Biochemist: How does a binder grip a helical surface made largely of alanines, with little to hold and charged groups nearby? That is the problem at this site on an HTH gntR-type domain-containing protein.

The target: MARGIVVTSLVDAVVEDLRTLVVTGELAPGTPLTELDVATRYDVARASARAAIERLTSDNVLVRANHKTARVVELGPDDVRDIYRTRTYLESEVLRRLAARRLVPDAARTANAEIAALWAAGSYAVVEPDMRFHTSLIDALGSSRTSAVYHSLAFEVKLCMAQLQGRQRLSPAIIVAEHARLLELIGAGDADGAAAMLDEHLARARELLAASLGGEAGPEASLPSSALPRD

The starting minibinder, 88 residues long: GDEEVKAKVRAGLEAIKALGMSPREALAIAYRALRVIKKNRASSDRERSREERRRDIENGLEVAREYFRKEGLGREFRAMKRRFRRAA

Structure prediction before any mutation:
């Protein structure tokens, strides 16, 4: 029986869960992922597992070379800098245009408040609302092609955000404050100020992550389970 | 302990308000945050962490109840709390 709608919905669920595992680091960079692994993990047919892997590969979540097993993407320092440079080009211009209209989307306000609420509750699961903050700004411009271009980078941006959070290089409290400052500048109509604040916001994250990747061979092997509680 | 968690939740609700959220928006945000916390994936120590998480959630709900009562959203808060517990 062909249940294309049901199969598509099942594949969507598997894809989204696997994307979450990659972003959280539960599937580490370079980890091989076979159709059998996926089928076994999710108790789904091989056809559904294959479709999920193909979609993840198409979205640059997995990489596959020369008929080899698909593996979780690995980002080096040059990739991080290129990703963040691209973010700066797109996001700075969008913020200038939003500021010219004094347009602060409700979705960005709500996303930033969600980061604050999760942090107050002791949760580090802030990458998703952090990403939503930025995509809601991009989408508020109302340019479908601009949105499509930015969304094509979205997974790699989320992955960078997750690596920063996993390496404890950037506090959610700082993120919330800088996001609030960005929205304040947009609402005030300060296009140059909004773009400059975004540049500084992105540069801080970019250089912290790139330096960590470029200077260390095994940060994932040296992540301590520290005995000192920090709430 | 318990009083430290309550103080953090109060500070969090005030931070949300300072970000310009209405009381109704704050209620929706609190629900979403609680759902994320409930779905947290843990190591083999899950049972102990789960109990601590449950206690922290209950302490936070106590503070939130008072906060939303003062904002005139007591009924809405109770409905949200029922939804939250059923979703578990």
């Amino acid at each position: 029986m062909a249940r294309g709608i049901v199969v598509t919905s099942l594949v969507d669920a598997v894809v989204e869960d696997l994307r979450t595992l990659v972003v959280t680091g539960e599937l580490a960079p370079g980890t091989p992922l076979t159709e059998l692994d996926v089928a076994t993990r999710y108790d789904v047919a091989r056809a559904s597992a294959r479709a999920a892997i193909e979609r993840l590969t198409s979205d640059n979540v997995l990489v596959r070379a020369n008929h080899k097993t698909a593996r979780v993407v690995e980002l080096g320092p040059d990739d991080v800098r290129d990703i963040y440079r691209t973010r700066t080009y797109l996001e700075s211009e969008v913020l200038r245009r939003l500021a010219a209209r004094r347009l602060v989307p409700d979705a960005a306000r709500t996303a930033n408040a969600e980061i604050a609420a999760l942090w107050a509750a002791g949760s580090y699961a802030v990458v998703e609302p952090d990403m939503r903050f930025h995509t809601s700004l991009i989408d508020a411009l109302g340019s479908s092609r601009t949105s499509a271009v930015y969304h094509s980078l979205a997974f790699e941006v989320k992955l960078c955000m997750a690596q920063l959070q996993g390496r404890q290089r950037l506090s959610p409290a700082i993120i919330v404050a800088e996001h609030a400052r960005l929205l304040e500048l947009i609402g005030a109509g300060d296009a140059d100020g909004a773009a400059a604040m975004l540049d500084e916001h992105l540069a801080r994250a970019r250089e912290l992550l790139a330096a960590s990747l470029g200077g260390e061979a095994g940060p994932e092997a040296s992540l301590p389970s520290s005995a000192l509680p920090r709430d | 302990g318990d009083e430290e968690v309550k103080a953090k939740v109060r500070a969090g609700l005030e931070a949300i308000k300072a970000l310009g959220m209405s009381p109704r928006e704050a209620l929706a945000i609190a629900y979403r945050a609680l759902r994320v916390i409930k779905k947290n994936r843990a190591s083999s120590d899950r049972e102990r962490s789960r109990e601590e998480r449950r206690r922290d959630i209950e302490n936070g709900l106590e503070v939130a109840r008072e906060y939303f009562r003062k904002e005139g959203l007591g009924r809405e808060f109770r409905a949200m709390k029922r939804r939250f517990r059923r979703a578990a």

Structural biologist: The binder lays its first two helices over target A113, A117, L118 and A121. Every structure and outcome here expresses how a prediction model sees the interface, and none comes from an experiment.

Biochemist: What does D56L do? That aspartate, in binder helix 3, has no lasting contact with the target.

Structural biologist: The variant scores above the start and becomes the parent sequence for further swaps. L56 grazes target A121, and binder I37 gains target L118. Leucine probably suits this nonpolar surface better than a carboxylate.

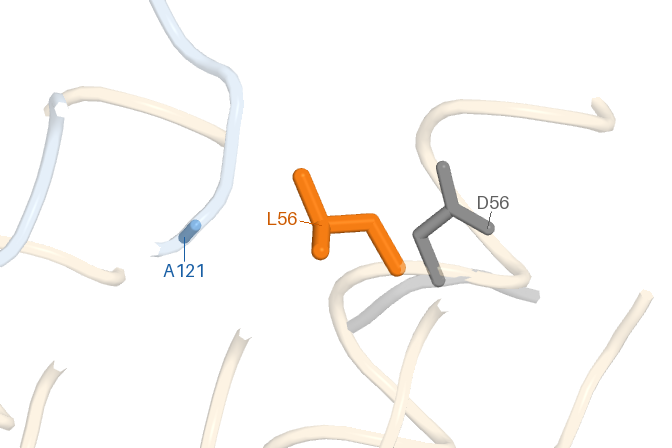
D56L beside target A121, with the old binder laid onto the new pose, the old side chain gray, the new one orange and target residues blue. In every panel, a dashed line is a polar contact in that particular model; some don't hold up in repeat predictions, and the text doesn't count them.

Biochemist: In binder helix 2, I29 rests against target T110, A113 and E114. How does I29Q fare?

Structural biologist: It scores far below the parent sequence, and the binder cannot be placed reliably. Burying a polar amide there is probably costly.

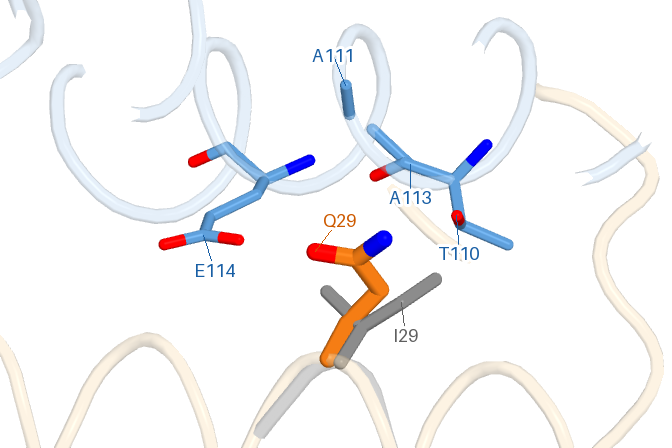
I29Q laid onto the earlier pose, with target T110, A111, A113 and E114.

Biochemist: And I16W, where the helix 1 isoleucine meets target A117?

Structural biologist: That scores far below the parent sequence too. No convincing arrangement emerges, perhaps because an indole is too bulky to fit between the helices.

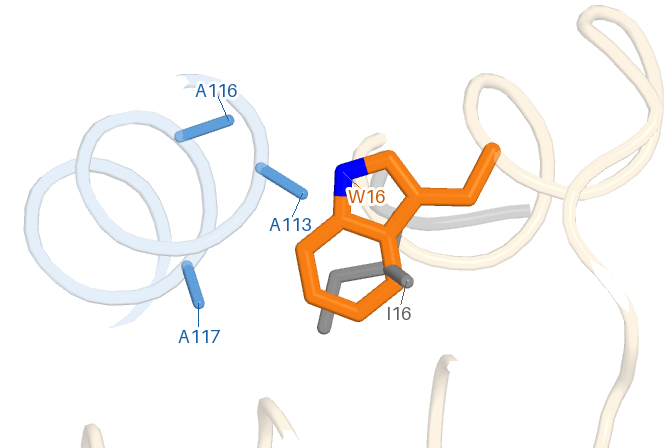
I16W with target A113, A116 and A117.

Biochemist: Binder L19, also in helix 1, contacts target A113 and V176. What about L19M?

Structural biologist: The two score about level, so leucine stays. Methionine keeps target A113 and trades V176 for N112, apparently a comparable fit for a flexible nonpolar chain.

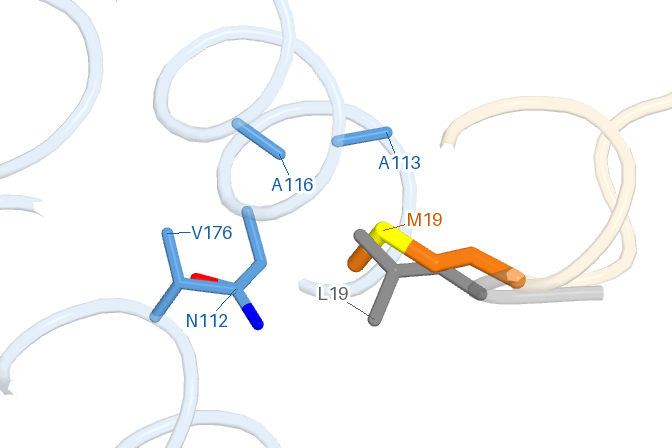
L19M with target N112, A113, A116 and V176.

Biochemist: How about I29L, back at the isoleucine covering target T110, A113 and E114?

Structural biologist: It scores far below the parent sequence. Leucine keeps A113 and E114, but the binder shifts, its E25 loses a salt bridge to target R109, and its I37 leaves target L118. Shape seems to matter here as well as hydrophobicity.

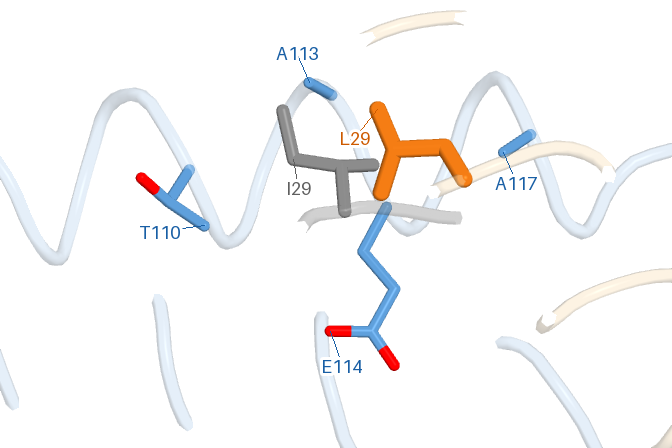
I29L with target T110, A113, E114 and A117.

Biochemist: Binder loop residue N40 lies against target A125. What happens with N40M?

Structural biologist: This variant scores above the parent sequence and replaces it. M40 only brushes target A121, while binder A33 gains target A117 and the bridge from binder E25 to target R109 is lost. The benefit may come from how helix 2 settles.

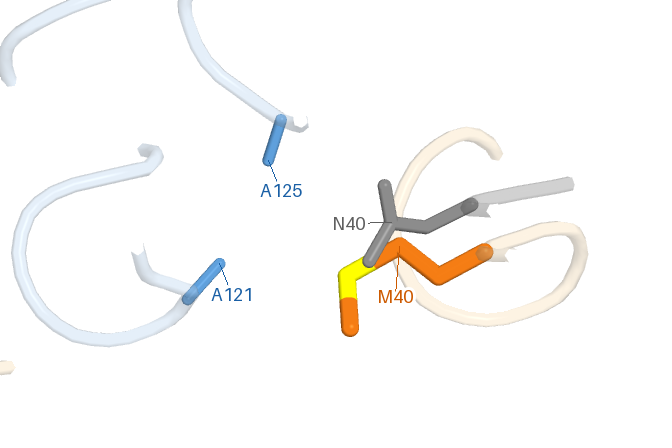
N40M with target A121 and A125.

Biochemist: Binder L56 now sits on target A120 and A121. What does L56V give?

Structural biologist: A score far below the parent sequence. Valine makes no consistent contact, and binder K8 loses target A120, although binder E25 regains target R109. Valine is probably too short to reach from helix 3.

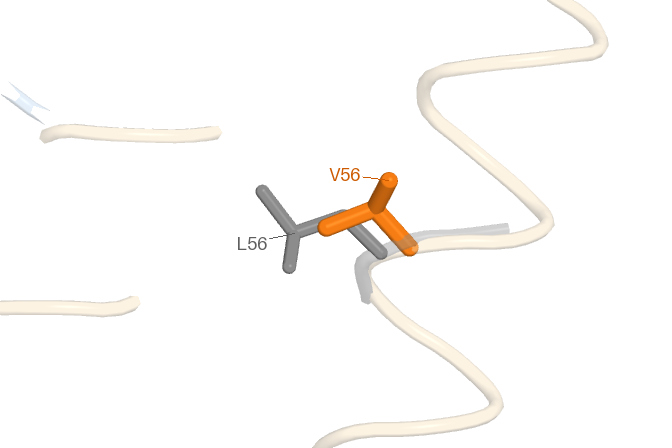
L56V, with the old binder laid onto the new pose.

Biochemist: And I37N, at the helix 2 isoleucine pressed against target L118 and A121?

Structural biologist: The swap scores far below the parent sequence. Asparagine merely skims those two and target S123. Binder L56 loses both target alanines, and binder R41 its salt bridge to target E26, suggesting that isoleucine steadies the surrounding interface.

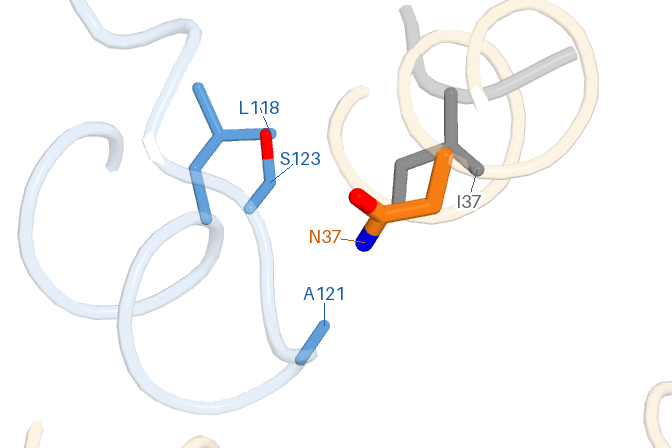
I37N with target L118, A121 and S123.

Biochemist: Returning to the leucine on target A113 and V176, how does L19I do?

Structural biologist: It scores below the parent sequence. The binder adopts a different pose, with its I19 on target I174. Branching next to the backbone may fit the original spot less well than leucine or methionine does.

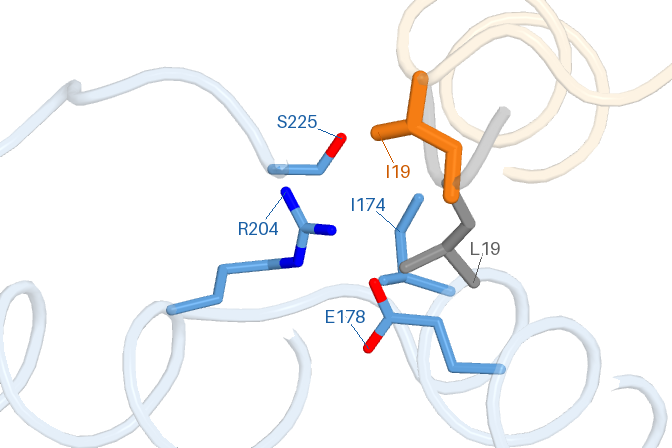
L19I, with the old binder laid onto the new pose, near target I174, E178, R204 and S225.

Biochemist: V9 in binder helix 1 just reaches target A120. What comes of V9A?

Structural biologist: Alanine scores above valine and is carried into the parent sequence. The light touch on A120 remains, and binder A11 now meets target W119. A smaller side chain may let helix 1 settle closer.

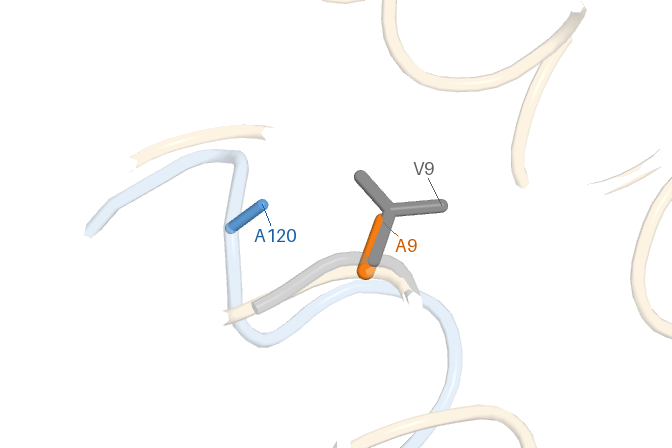
V9A with target A120.

Biochemist: What about E25Q? That helix 2 glutamate now only grazes target R109.

Structural biologist: It scores below the parent sequence. Glutamine finds no regular partner, so even a loose attraction to the arginine may be useful.

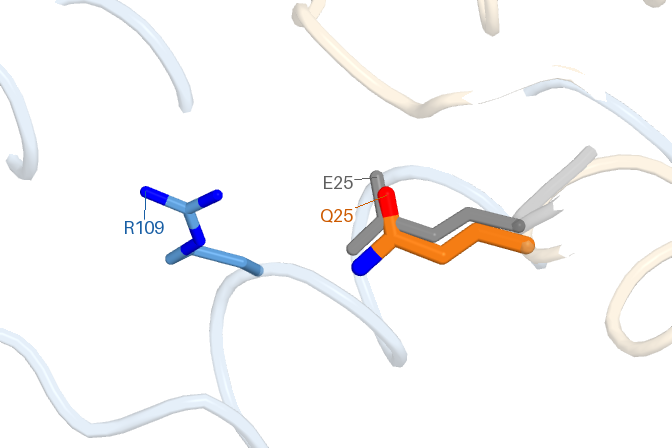
E25Q with target R109.

Biochemist: And M40Y, at the loop methionine that brushes target A121?

Structural biologist: Tyrosine scores far below methionine. It lies against target Y124 and A125, but binder A33, I37 and L56 lose target A117, A121 and A120, respectively. Accommodating the ring seems to pry other contacts apart.

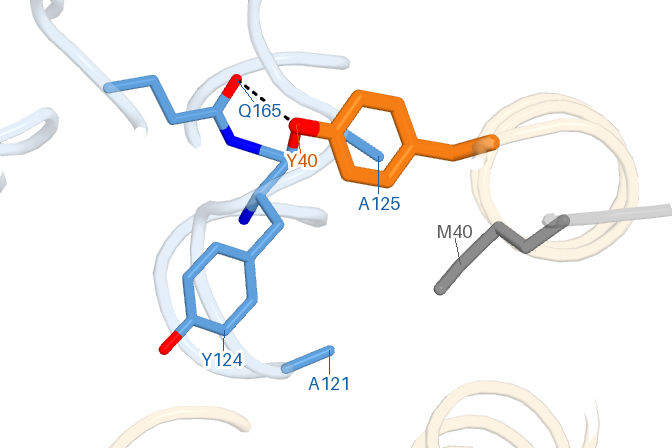
M40Y with target A121, Y124, A125 and Q165.

Biochemist: Binder M21, in the loop after helix 1, leans on target A113. How does M21S turn out?

Structural biologist: It scores far below the parent sequence, with no dependable placement. Serine is presumably too small and polar to cover that alanine.

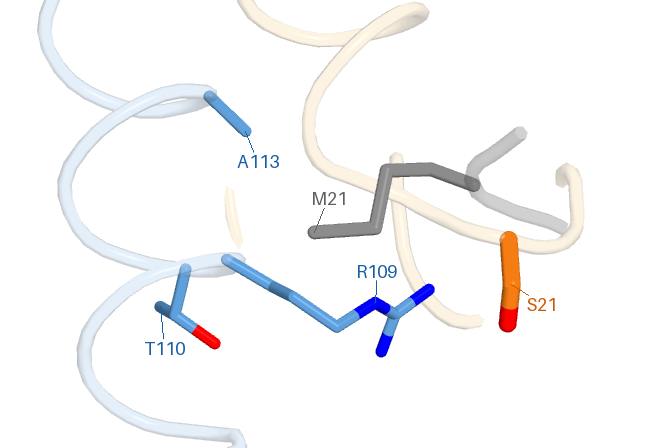
M21S laid onto the earlier pose, with target R109, T110 and A113.

Biochemist: What does L19E do at the contact with target A113 and V176?

Structural biologist: The variant scores far below the parent sequence, and its position is uncertain. A charge against those nonpolar side chains would probably shed water without compensation.

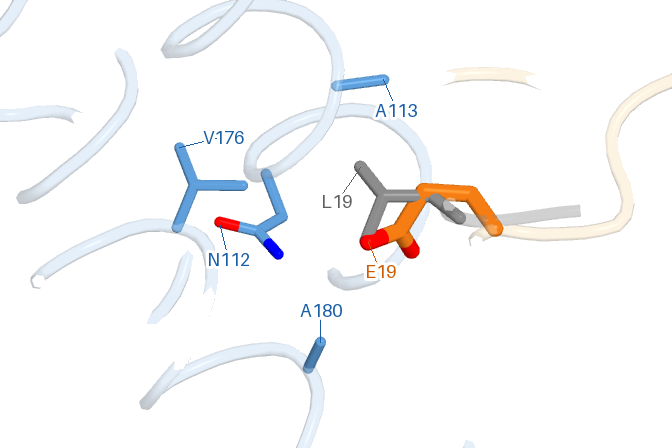
L19E laid onto the earlier pose, with target N112, A113, V176 and A180.

Biochemist: And V5I, where the helix 1 valine lightly touches target A120?

Structural biologist: It scores roughly even with the parent sequence, so valine stays. Isoleucine makes the same glancing contact, and its extra carbon apparently adds little.

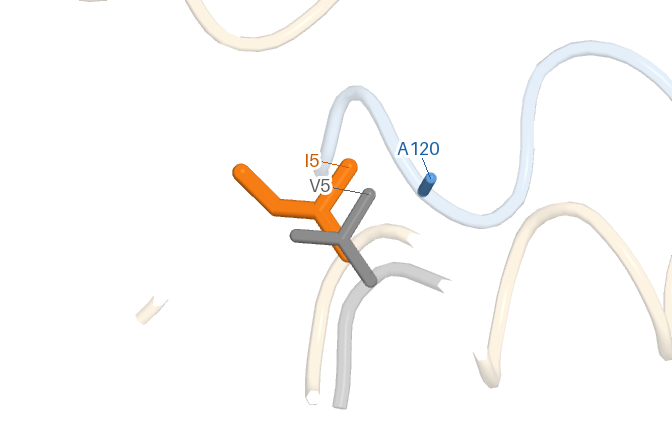
V5I with target A120.

Biochemist: Which variant ranks highest overall?

Structural biologist: V9A/N40M/D56L, which scores far above the start and has a confidently predicted interface.

Its sequence: GDEEVKAKARAGLEAIKALGMSPREALAIAYRALRVIKKMRASSDRERSREERRRLIENGLEVAREYFRKEGLGREFRAMKRRFRRAA

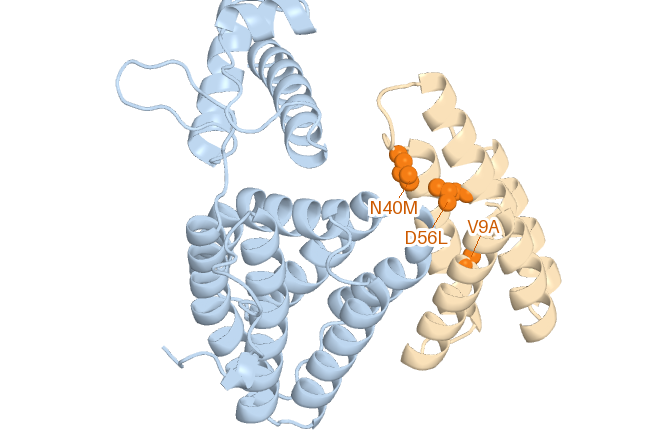
The whole final complex, with the target pale blue, the binder pale orange and side chains that differ from the start as orange spheres.

Biochemist: So what does this target want from a binder?

Structural biologist: The predictions favor well-fitted nonpolar side chains along its alanine-rich helix. Binder I16, L19, M21 and I29 surround target A113, while binder A33, V36 and I37 cover target L118, and binder L56 reaches target A120 and A121. Binder R32 and R41 form salt bridges with target E114 and D17, though no swap tests either.

On the binder, the preferences are isoleucine at 16, 29 and 37, leucine or methionine at 19, methionine at 21 and 40, leucine at 56, a small residue at 9 and glutamate at 25. The predictions disfavor polar or charged groups in the nonpolar patch, large rings at 16 or 40, a shorter chain at 56, and exchanging leucine and isoleucine at 19 or 29.